The target is a pyridoxamine 5'-phosphate oxidase N-terminal domain-containing protein.

Target sequence: MTKLDDDARKILEGKNFIFLATVNPDGSPQVTPTWVDTDGHYVLINTAVGRVKHRNVKKNPQVALAITEQGNPYKLVMIKGRVIEEVTGHVAEDHIDKMAKKYTGAEKYQNRRPGEKRVLLKIEPHHVSRMR

Starting minibinder sequence: SAVEDPAYRREMKALLIALIAFARRDPRRLERVYAAETENELNGLLFVLGAEGVLAPIPDFDRYVGETPEEWIARIRELMAEAHEELRRRERRR

Predicted starting complex, target first:
């Protein structure tokens, strides 16, 4: 288990572009852009219950992330890790509102659908690497 | 299931307009944008735009584009065509 250093925490806290990789049932990767957060220890990803990435991590919790600093394509952080917890309910719903405020300034996430439930994935980082 | 969401389509179109504008600086980049055949190729182009600081990533992207690479590509190409026409309309009105 690798702790997030100050630089990794700063890039995760920023409004940076991020791709999340998960493993499909056939072993091939799925990669999607998404929003990101951290609590200082875990990488936090908010998605909806039942998406491919959510189903993937239930079967294989191994994930990888690529994050670049906005405005600097050569400052790249890559994190390999494992989903160790999934949180639903008001915690996950409040968290996507927090992310909407971070990325767009809106107080609430505006693209919810009726019946759609949020899930917060807590990712334990195992390896952090950087492009020099 | 993909239900059209005006807010999501607006954000995705803005990203694709920015991608097209970026690619127009070099005709070979524009050709690569339209030649992309995989989700990873399109995500790579979007990654460059994010790194250039144009737009933040869009959450719930996978809600709208489906679960297979083929569905993803078809949906993205549809949105890119709309964004390209919108960009051309804006340039003609100048």
């Amino acid at each position: 288990m690798t702790k997030l250093d100050d630089d990794a925490r700063k890039i995760l806290e920023g409004k940076n572009f991020i791709f999340l990789a998960t493993v499909n049932p056939d072993g091939s990767p799925q990669v999607t852009p998404t929003w990101v957060d951290t609590d200082g220890h875990y990488v936090l990803i908010n998605t909806a219950v039942g998406r491919v990435k959510h189903r993937n991590v239930k079967k294989n919790p191994q994930v990888a992330l690529a994050i670049t600093e906005q405005g600097n394509p050569y400052k790249l952080v890559m994190i390999k890790g494992r989903v160790i917890e999934e949180v639903t309910g008001h915690v996950a719903e409040d968290h996507i509102d927090k992310m909407a405020k971070k990325y767009t300034g809106a107080e609430k996430y505006q693209n919810r659908r009726p019946g759609e439930k949020r899930v917060l994935l807590k990712i334990e980082p195992h390896h952090v690497s950087r492009m020099r | 299931s993909a239900v059209e969401d005006p807010a999501y389509r607006r954000e995705m179109k803005a990203l694709l307009i920015a991608l097209i504008a970026f690619a127009r600086r070099d005709p070979r980049r524009l050709e690569r944008v339209y030649a992309a055949e995989t989700e990873n190729e399109l995500n790579g182009l979007l990654f460059v735009l994010g790194a250039e600081g144009v737009l933040a990533p869009i959450p719930d992207f996978d809600r709208y584009v489906g679960e297979t690479p083929e569905e993803w590509i078809a949906r993205i190409r549809e949105l890119m065509a709309e964004a390209h026409e919108e960009l051309r309309r804006r340039e003609r009105r100048r």

Every structure and binding outcome described here is a computer prediction, and none has been measured in a laboratory.

## Round 1

What do the binder loop substitutions p.Pro59Ile and p.Asp62Trp do together? The starting design cannot be placed reliably on the target, so the original residues have no assignable contacts.

Prediction: The variant is less likely to bind, by the model, and the start remains the running best. A rigid ring and a negative charge give way to hydrophobic side chains, but the pose is still too uncertain to explain the loss.

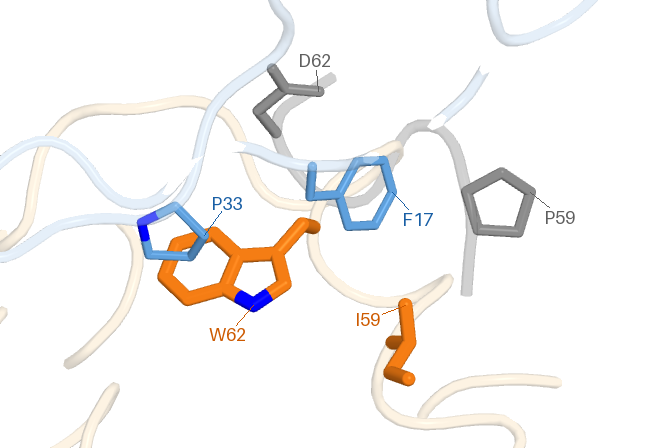
The old binder laid onto the new pose at p.Pro59Ile and p.Asp62Trp, with old side chains gray, new ones orange and target Phe17 and Pro33 blue. Only one of the repeated predictions is pictured each time, with dashes for its possible hydrogen bonds; a bond that most other predictions lack is treated as absent in the text.

## Round 2

What if p.Phe47Gly removes an aromatic ring, whose contacts are undetermined, from the binder's third helix?

Prediction: The model rates binding less likely. Glycine may loosen the helix, though there is no dependable complex to check this against.

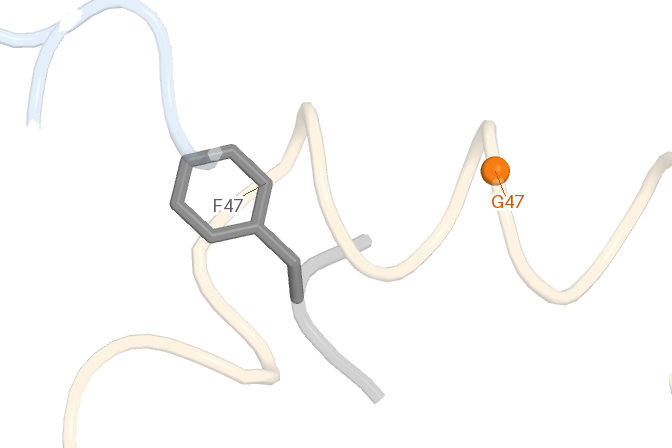
The old binder laid onto the new pose at p.Phe47Gly, with no target residue near enough to draw.

## Round 3

How does the start respond to p.Pro57Ile, at a loop proline with no established target partners?

Prediction: Binding becomes less likely, by the model. The placement stays unresolved, so a floppier loop is only a guess at the cause.

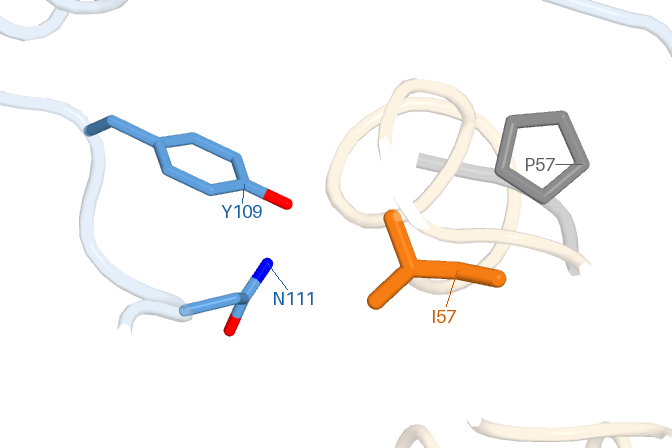
The old binder laid onto the new pose at p.Pro57Ile, with target Tyr109 and Asn111.

## Round 4

What follows from p.Ala51Pro in the binder's third helix and p.Arg63Leu in its loop? Neither original residue has a defined position against the target.

Prediction: This pair is less likely to bind than the start, by the model, and also docks ambiguously. Proline could disrupt the helix, but its effect cannot be separated from the loss of arginine.

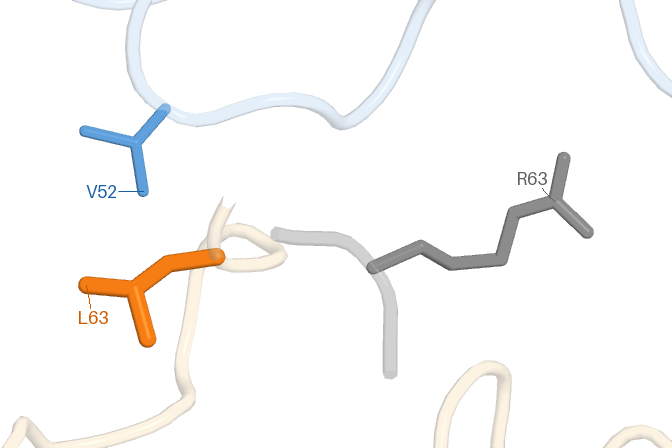
The old binder laid onto the new pose at p.Arg63Leu, with target Val52.

## Round 5

What comes of p.Val48Leu in the binder's third helix and p.Leu55Ile in its loop? Both exchange one aliphatic side chain for another at sites of unknown contact.

Prediction: The variant is more likely to bind, by the model, and becomes the running best, with both substitutions carried forward. It now has a credible pose, in which binder Ile55 grazes target Lys15, Gln70 and Tyr103, while binder Leu48 makes no consistent contact. With so little direct contact, the benefit may lie in how helix and loop settle together.

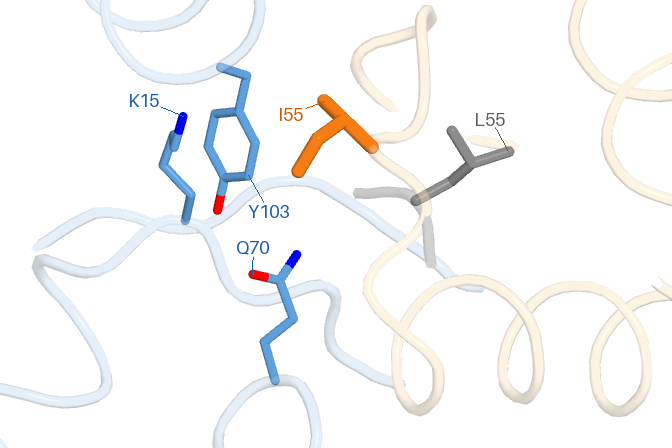
The p.Leu55Ile site beside target Lys15, Gln70 and Tyr103.

## Round 6

What happens when p.Gly44Tyr and p.Gly53Leu add side chains to the third helix? Binder Gly44 lightly meets target Phe19, and the backbone of binder Gly53 hydrogen-bonds to target Gln70.

Prediction: By the model, binding is far less likely, and the defined pose disappears. Tyrosine may be too large for its site, or position 53 may need a backbone shape that favors glycine.

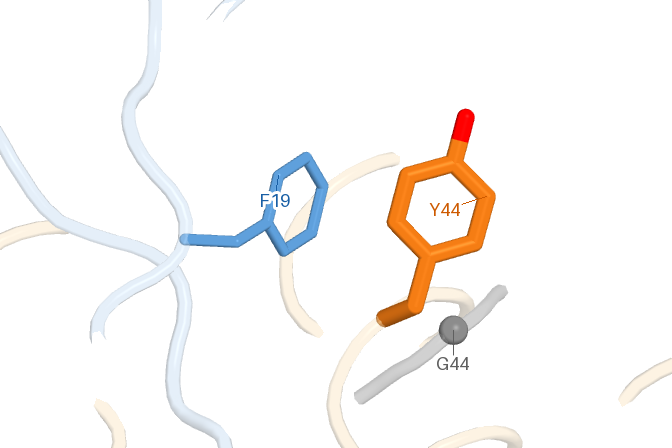
The p.Gly44Tyr site beside target Phe19.

## Round 7

How do p.Asn40Glu and p.Pro57Gln fare? Binder Asn40, in the third helix, brushes target Pro29, Gln30 and Val31, while the loop's Pro57 just reaches target Trp35.

Prediction: The model finds this variant far less likely to bind and cannot place it with confidence. The original contacts are too light to explain this fully, though an added charge or a looser loop could contribute.

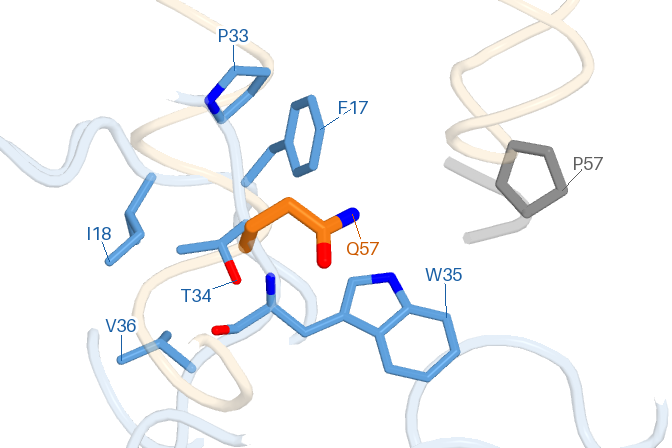
The p.Pro57Gln variant laid onto the earlier pose, with target residues including Phe17, Pro33 and Trp35.

## Round 8

What does p.Phe47Gly do in the current running best, where binder Phe47 rests against target Ile18 and Phe19?

Prediction: The design is less likely to bind, by the model, so the running best stands. The pose becomes uncertain, plausibly because a hydrophobic contact is removed with nothing to compensate.

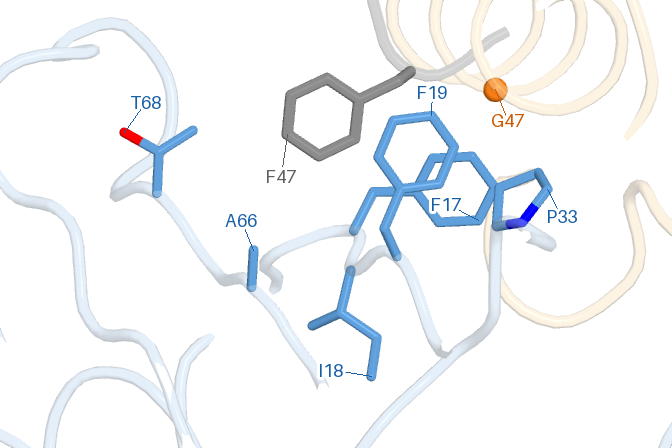
The p.Phe47Gly variant laid onto the earlier pose, with target residues including Phe17, Ile18 and Phe19.

## Round 9

What is the effect of reversing two charges with p.Glu39Arg and p.Asp62Lys? Binder Glu39, in the third helix, skims target Gln30. Binder Asp62 forms a salt bridge with target Lys53, hydrogen-bonds to target Gln30 and the backbone of Val52 and Lys53, and lies against target Thr32, Arg51 and Val52.

Prediction: Binding is far less likely, by the model, and no reliable pose remains. Target Arg51 and Lys53 probably repel the new lysine, although the new arginine may share the blame.

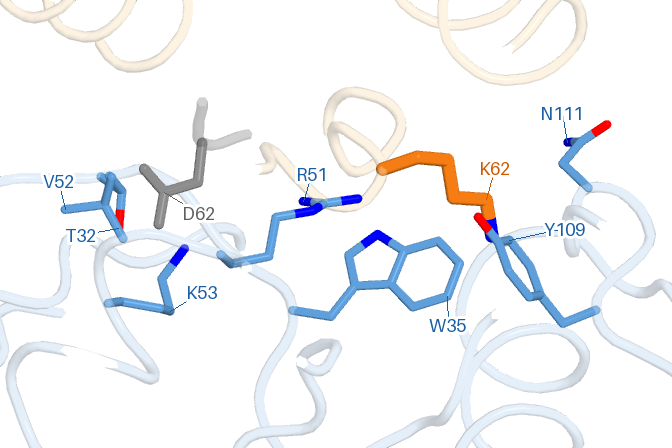
The p.Asp62Lys variant laid onto the earlier pose, with target residues including Arg51, Val52 and Lys53.

## Round 10

What if p.Phe47Gly comes with the loop substitution p.Ile58Pro? Binder Phe47 leans on target Ile18 and Phe19, and the backbone of binder Ile58 hydrogen-bonds to target Trp35.

Prediction: The model judges the pair more likely to bind, and both join the running best. Binder Gly47 lightly meets target Phe17, Phe19 and Pro33, and binder Pro58 grazes target Asn111. Binder Asp5, Glu11 and Phe61 lose their respective contacts with target Arg113, Tyr109 and Pro33.

Since p.Phe47Gly alone is unfavorable in the same background, proline makes the difference here. It may set the loop in a shape that no longer needs the aromatic ring, but it is never tested without the glycine.

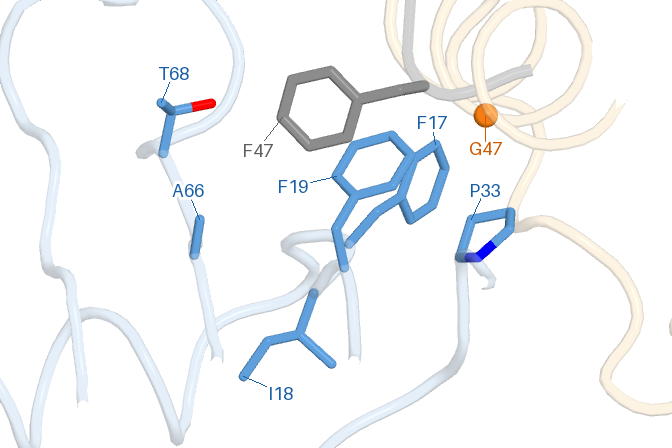
The p.Phe47Gly site among target residues including Phe17, Ile18, Phe19 and Pro33.

## Round 11

How do the conservative substitutions p.Asn40Ser and p.Asp62Glu play out? Binder Asn40 now hydrogen-bonds to the backbone of target Pro29 and Val31 and sits against Gln30 and Val31. Binder Asp62 touches target Thr32 and forms salt bridges with target Arg51 and Lys53.

Prediction: They leave the design far less likely to bind, by the model, and its placement is unresolved. Reach probably matters: serine may fall short of the target backbone, and glutamate may carry the same charge too far.

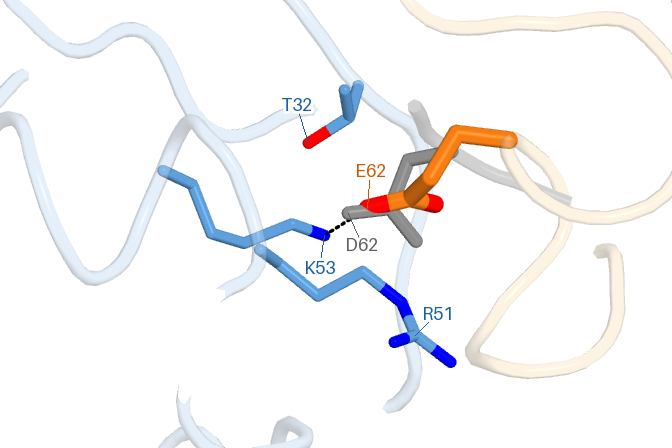
The p.Asp62Glu site beside target Thr32, Arg51 and Lys53.

## Round 12

What about p.Glu39Leu with p.Asp60Glu? Binder Glu39 hydrogen-bonds to target Gln30. In the binder loop, Asp60 forms salt bridges with target Arg51 and Arg118, hydrogen-bonds to target Tyr109 and lies near the like charge of target Glu116.

Prediction: The model considers binding far less likely and gives no trustworthy pose. Leucine cannot keep the side-chain hydrogen bond, and a longer acid may fit poorly between the arginines. Either could account for the drop.

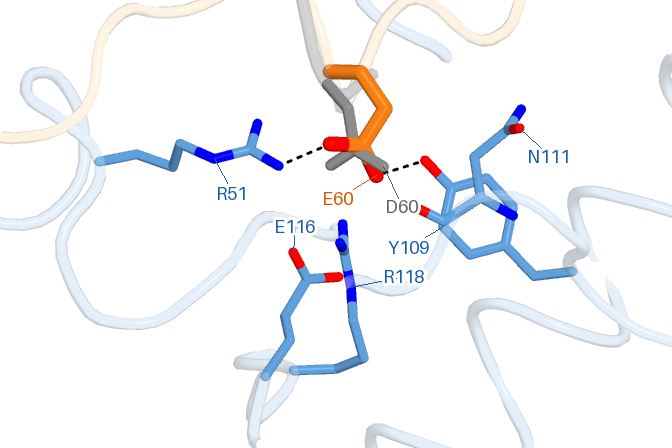
The p.Asp60Glu site with target Arg51, Tyr109, Asn111, Glu116 and Arg118.

## Round 13

What does p.Pro58Val do on its own? Binder Pro58 has only a glancing contact with target Asn111.

Prediction: The variant is far less likely to bind, by the model. Binder Val58 brushes target Phe17, Pro33 and Thr34, and binder Phe61 regains target Pro33. However, binder Tyr8, Ala51 and Ala56 come away from target Arg113, Phe17 and Tyr103, respectively. Such scattered losses suggest that proline acts by shaping the backbone.

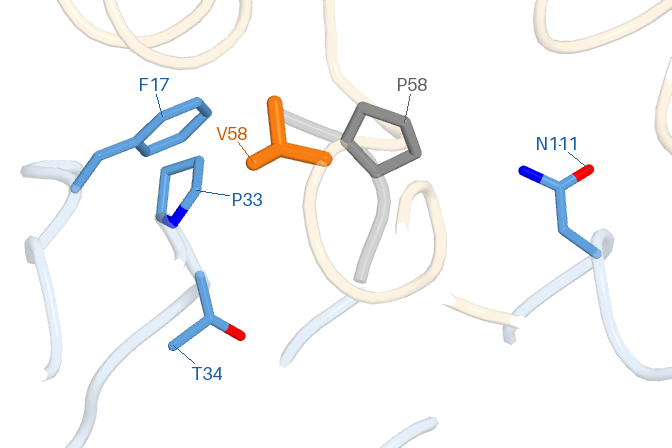
The p.Pro58Val site with target Phe17, Pro33, Thr34 and Asn111.

## Round 14

Where do p.Glu11Tyr and p.Pro57Val lead? Binder Glu11, in the first helix, lies against target Asn111. Binder Pro57 nestles against target Phe17 and Pro33, and its backbone hydrogen-bonds to target Trp35.

Prediction: By the model, the result is far less likely to bind, with no clear docking position. Losing the proline ring may disturb both packing and loop shape, though the bulky tyrosine could also be responsible.

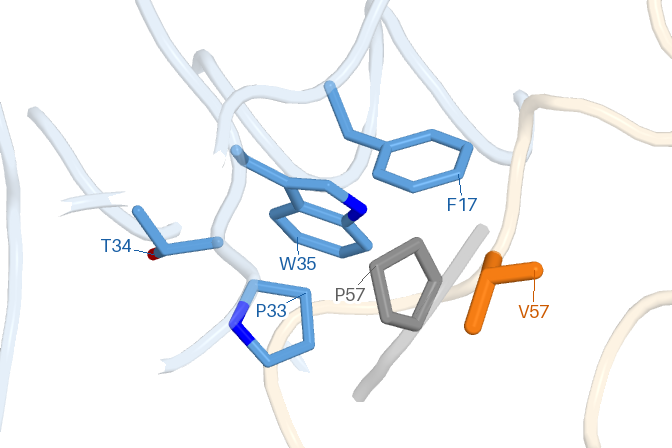
The p.Pro57Val site with target Phe17, Pro33, Thr34 and Trp35.

## Round 15

What if p.Glu11Met and p.Asp62Asn remove two negative charges? Binder Glu11 contacts target Asn111, while binder Asp62 pairs with target Arg51 and Lys53.

Prediction: Binding comes out far less likely, by the model, and the pose is uncertain. Asparagine matches aspartate in size but cannot form salt bridges, which is a plausible cause, although the methionine's share is unknown.

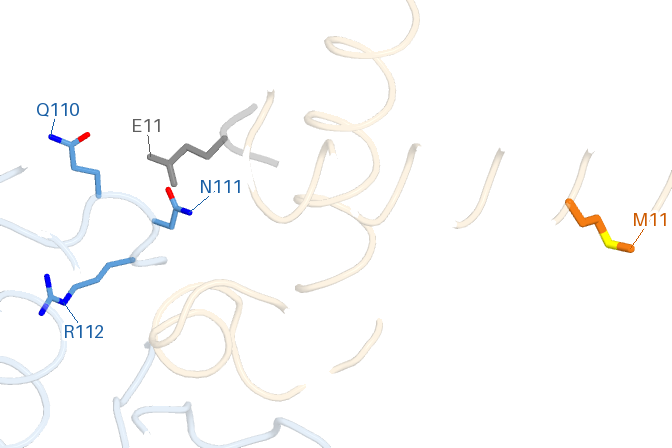
The p.Glu11Met variant laid onto the earlier pose, with target Gln110, Asn111 and Arg112.

## Round 16

How does p.Gly44Val change the picture? Binder Gly44, in the third helix, makes only faint contact with target Phe19.

Prediction: The design is far more likely to bind, by the model, and becomes the running best. Binder Val44 settles against target Val31, and binder Leu48 now meets target Phe19. Binder Asp5 and Glu11 recover their contacts with target Arg113 and Tyr109, while binder Asn43 loses its packing with target Thr32 and Pro33. Valine seems to fill a small hydrophobic space, one that the tyrosine of round 6 may overfill.

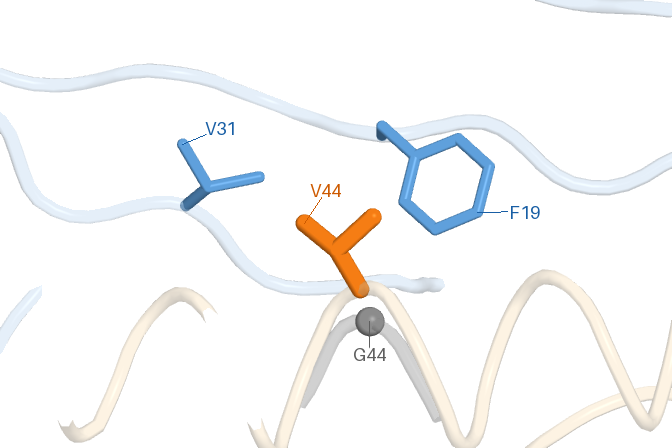
The p.Gly44Val site beside target Phe19 and Val31.

## Round 17

What results from p.Pro58Met? Binder Pro58 now lightly touches target Pro33, Thr34 and Trp35.

Prediction: The model makes this variant less likely to bind, so proline stays. Binder Met58 only skims target Pro33, Trp35 and Asn111, and binder Pro57 loses its packing with target Pro33. As with valine here, a less constrained loop is a reasonable explanation.

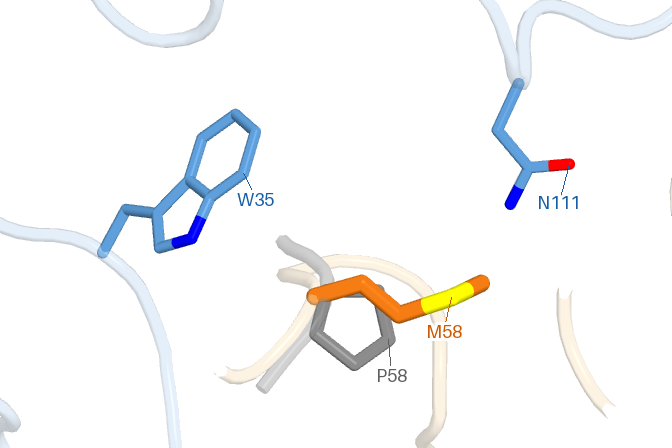
The p.Pro58Met site beside target Trp35 and Asn111.

## Round 18

What do the larger side chains of p.Gly47Ile and p.Tyr64Trp bring? Binder Gly47 grazes target Phe17, Phe19 and Pro33. In the binder loop, Tyr64 lies against target Arg51 and Arg113 and hydrogen-bonds to both.

Prediction: The pair is far less likely to bind, by the model, and is not kept. Binder Ile47 presses against target Phe19 and Pro33, and binder Trp64 meets target Gly50, Arg51 and Arg113 without the tyrosine's hydrogen bonds. Binder Asp62 gains contact with target Val52, while binder Ala56 loses target Tyr103. The missing hydrogen bonds may outweigh the added packing, or isoleucine may shift the helix.

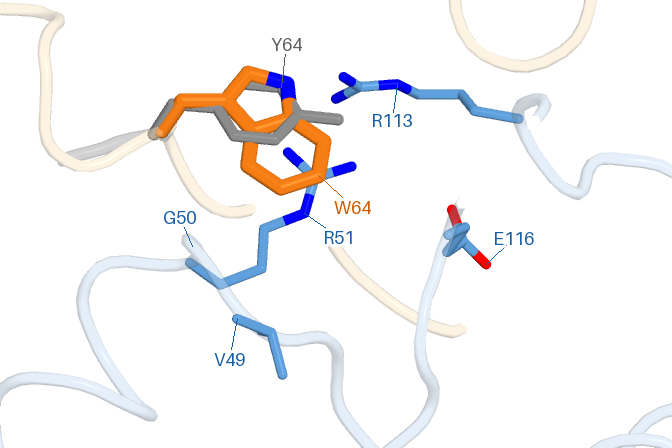
The p.Tyr64Trp site among target residues including Gly50, Arg51 and Arg113.

## What the predictions favor

The overall best is the design from round 16, carrying p.Gly44Val, p.Phe47Gly, p.Val48Leu, p.Leu55Ile and p.Ile58Pro. By the model, it is far more likely to bind than the start, and its interface is confidently predicted.

Final sequence: SAVEDPAYRREMKALLIALIAFARRDPRRLERVYAAETENELNVLLGLLGAEGVIAPPPDFDRYVGETPEEWIARIRELMAEAHEELRRRERRR

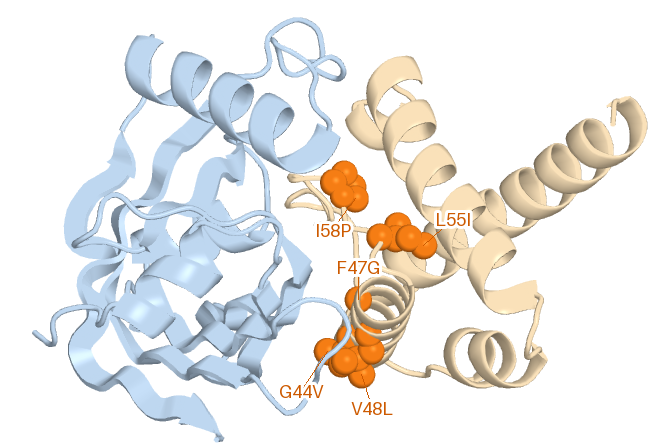
The whole final complex, with the target pale blue, the binder pale orange and side chains that differ from the start as orange spheres.

The binder's third helix and the following loop carry most of the predicted interface. On the helix, the predictions favor modest hydrophobic side chains: binder Val44, Leu48 and Ala51 meet target Val31, Phe19 and Phe17, respectively, and the benefit of Val44 is shown in isolation. Beside them, binder Glu39 hydrogen-bonds to target Gln30, and the amides of binder Asn40 and Asn43 bond to the target backbone.

In the loop, they favor prolines followed by precisely sized polar groups. Binder Pro57 and Pro59 lie along target Pro33 to Trp35, and Pro58 between them outperforms both valine and methionine. Binder Asp60 pairs with target Arg51 and Arg118, binder Asp62 hydrogen-bonds to target Gln30 and the backbone of Val52 and Lys53, and binder Tyr64 bonds to target Arg51 and Arg113. From the first helix, binder Glu11 adds a hydrogen bond to target Tyr109.

The predictions disfavor replacing the loop prolines, and they support Gly47 only alongside Pro58. They also argue against lengthening either aspartate, neutralizing or reversing the charge at position 62, putting a large ring at position 44, or giving up the hydrogen bonds at positions 39, 40 and 64, although these cautions rest on paired substitutions.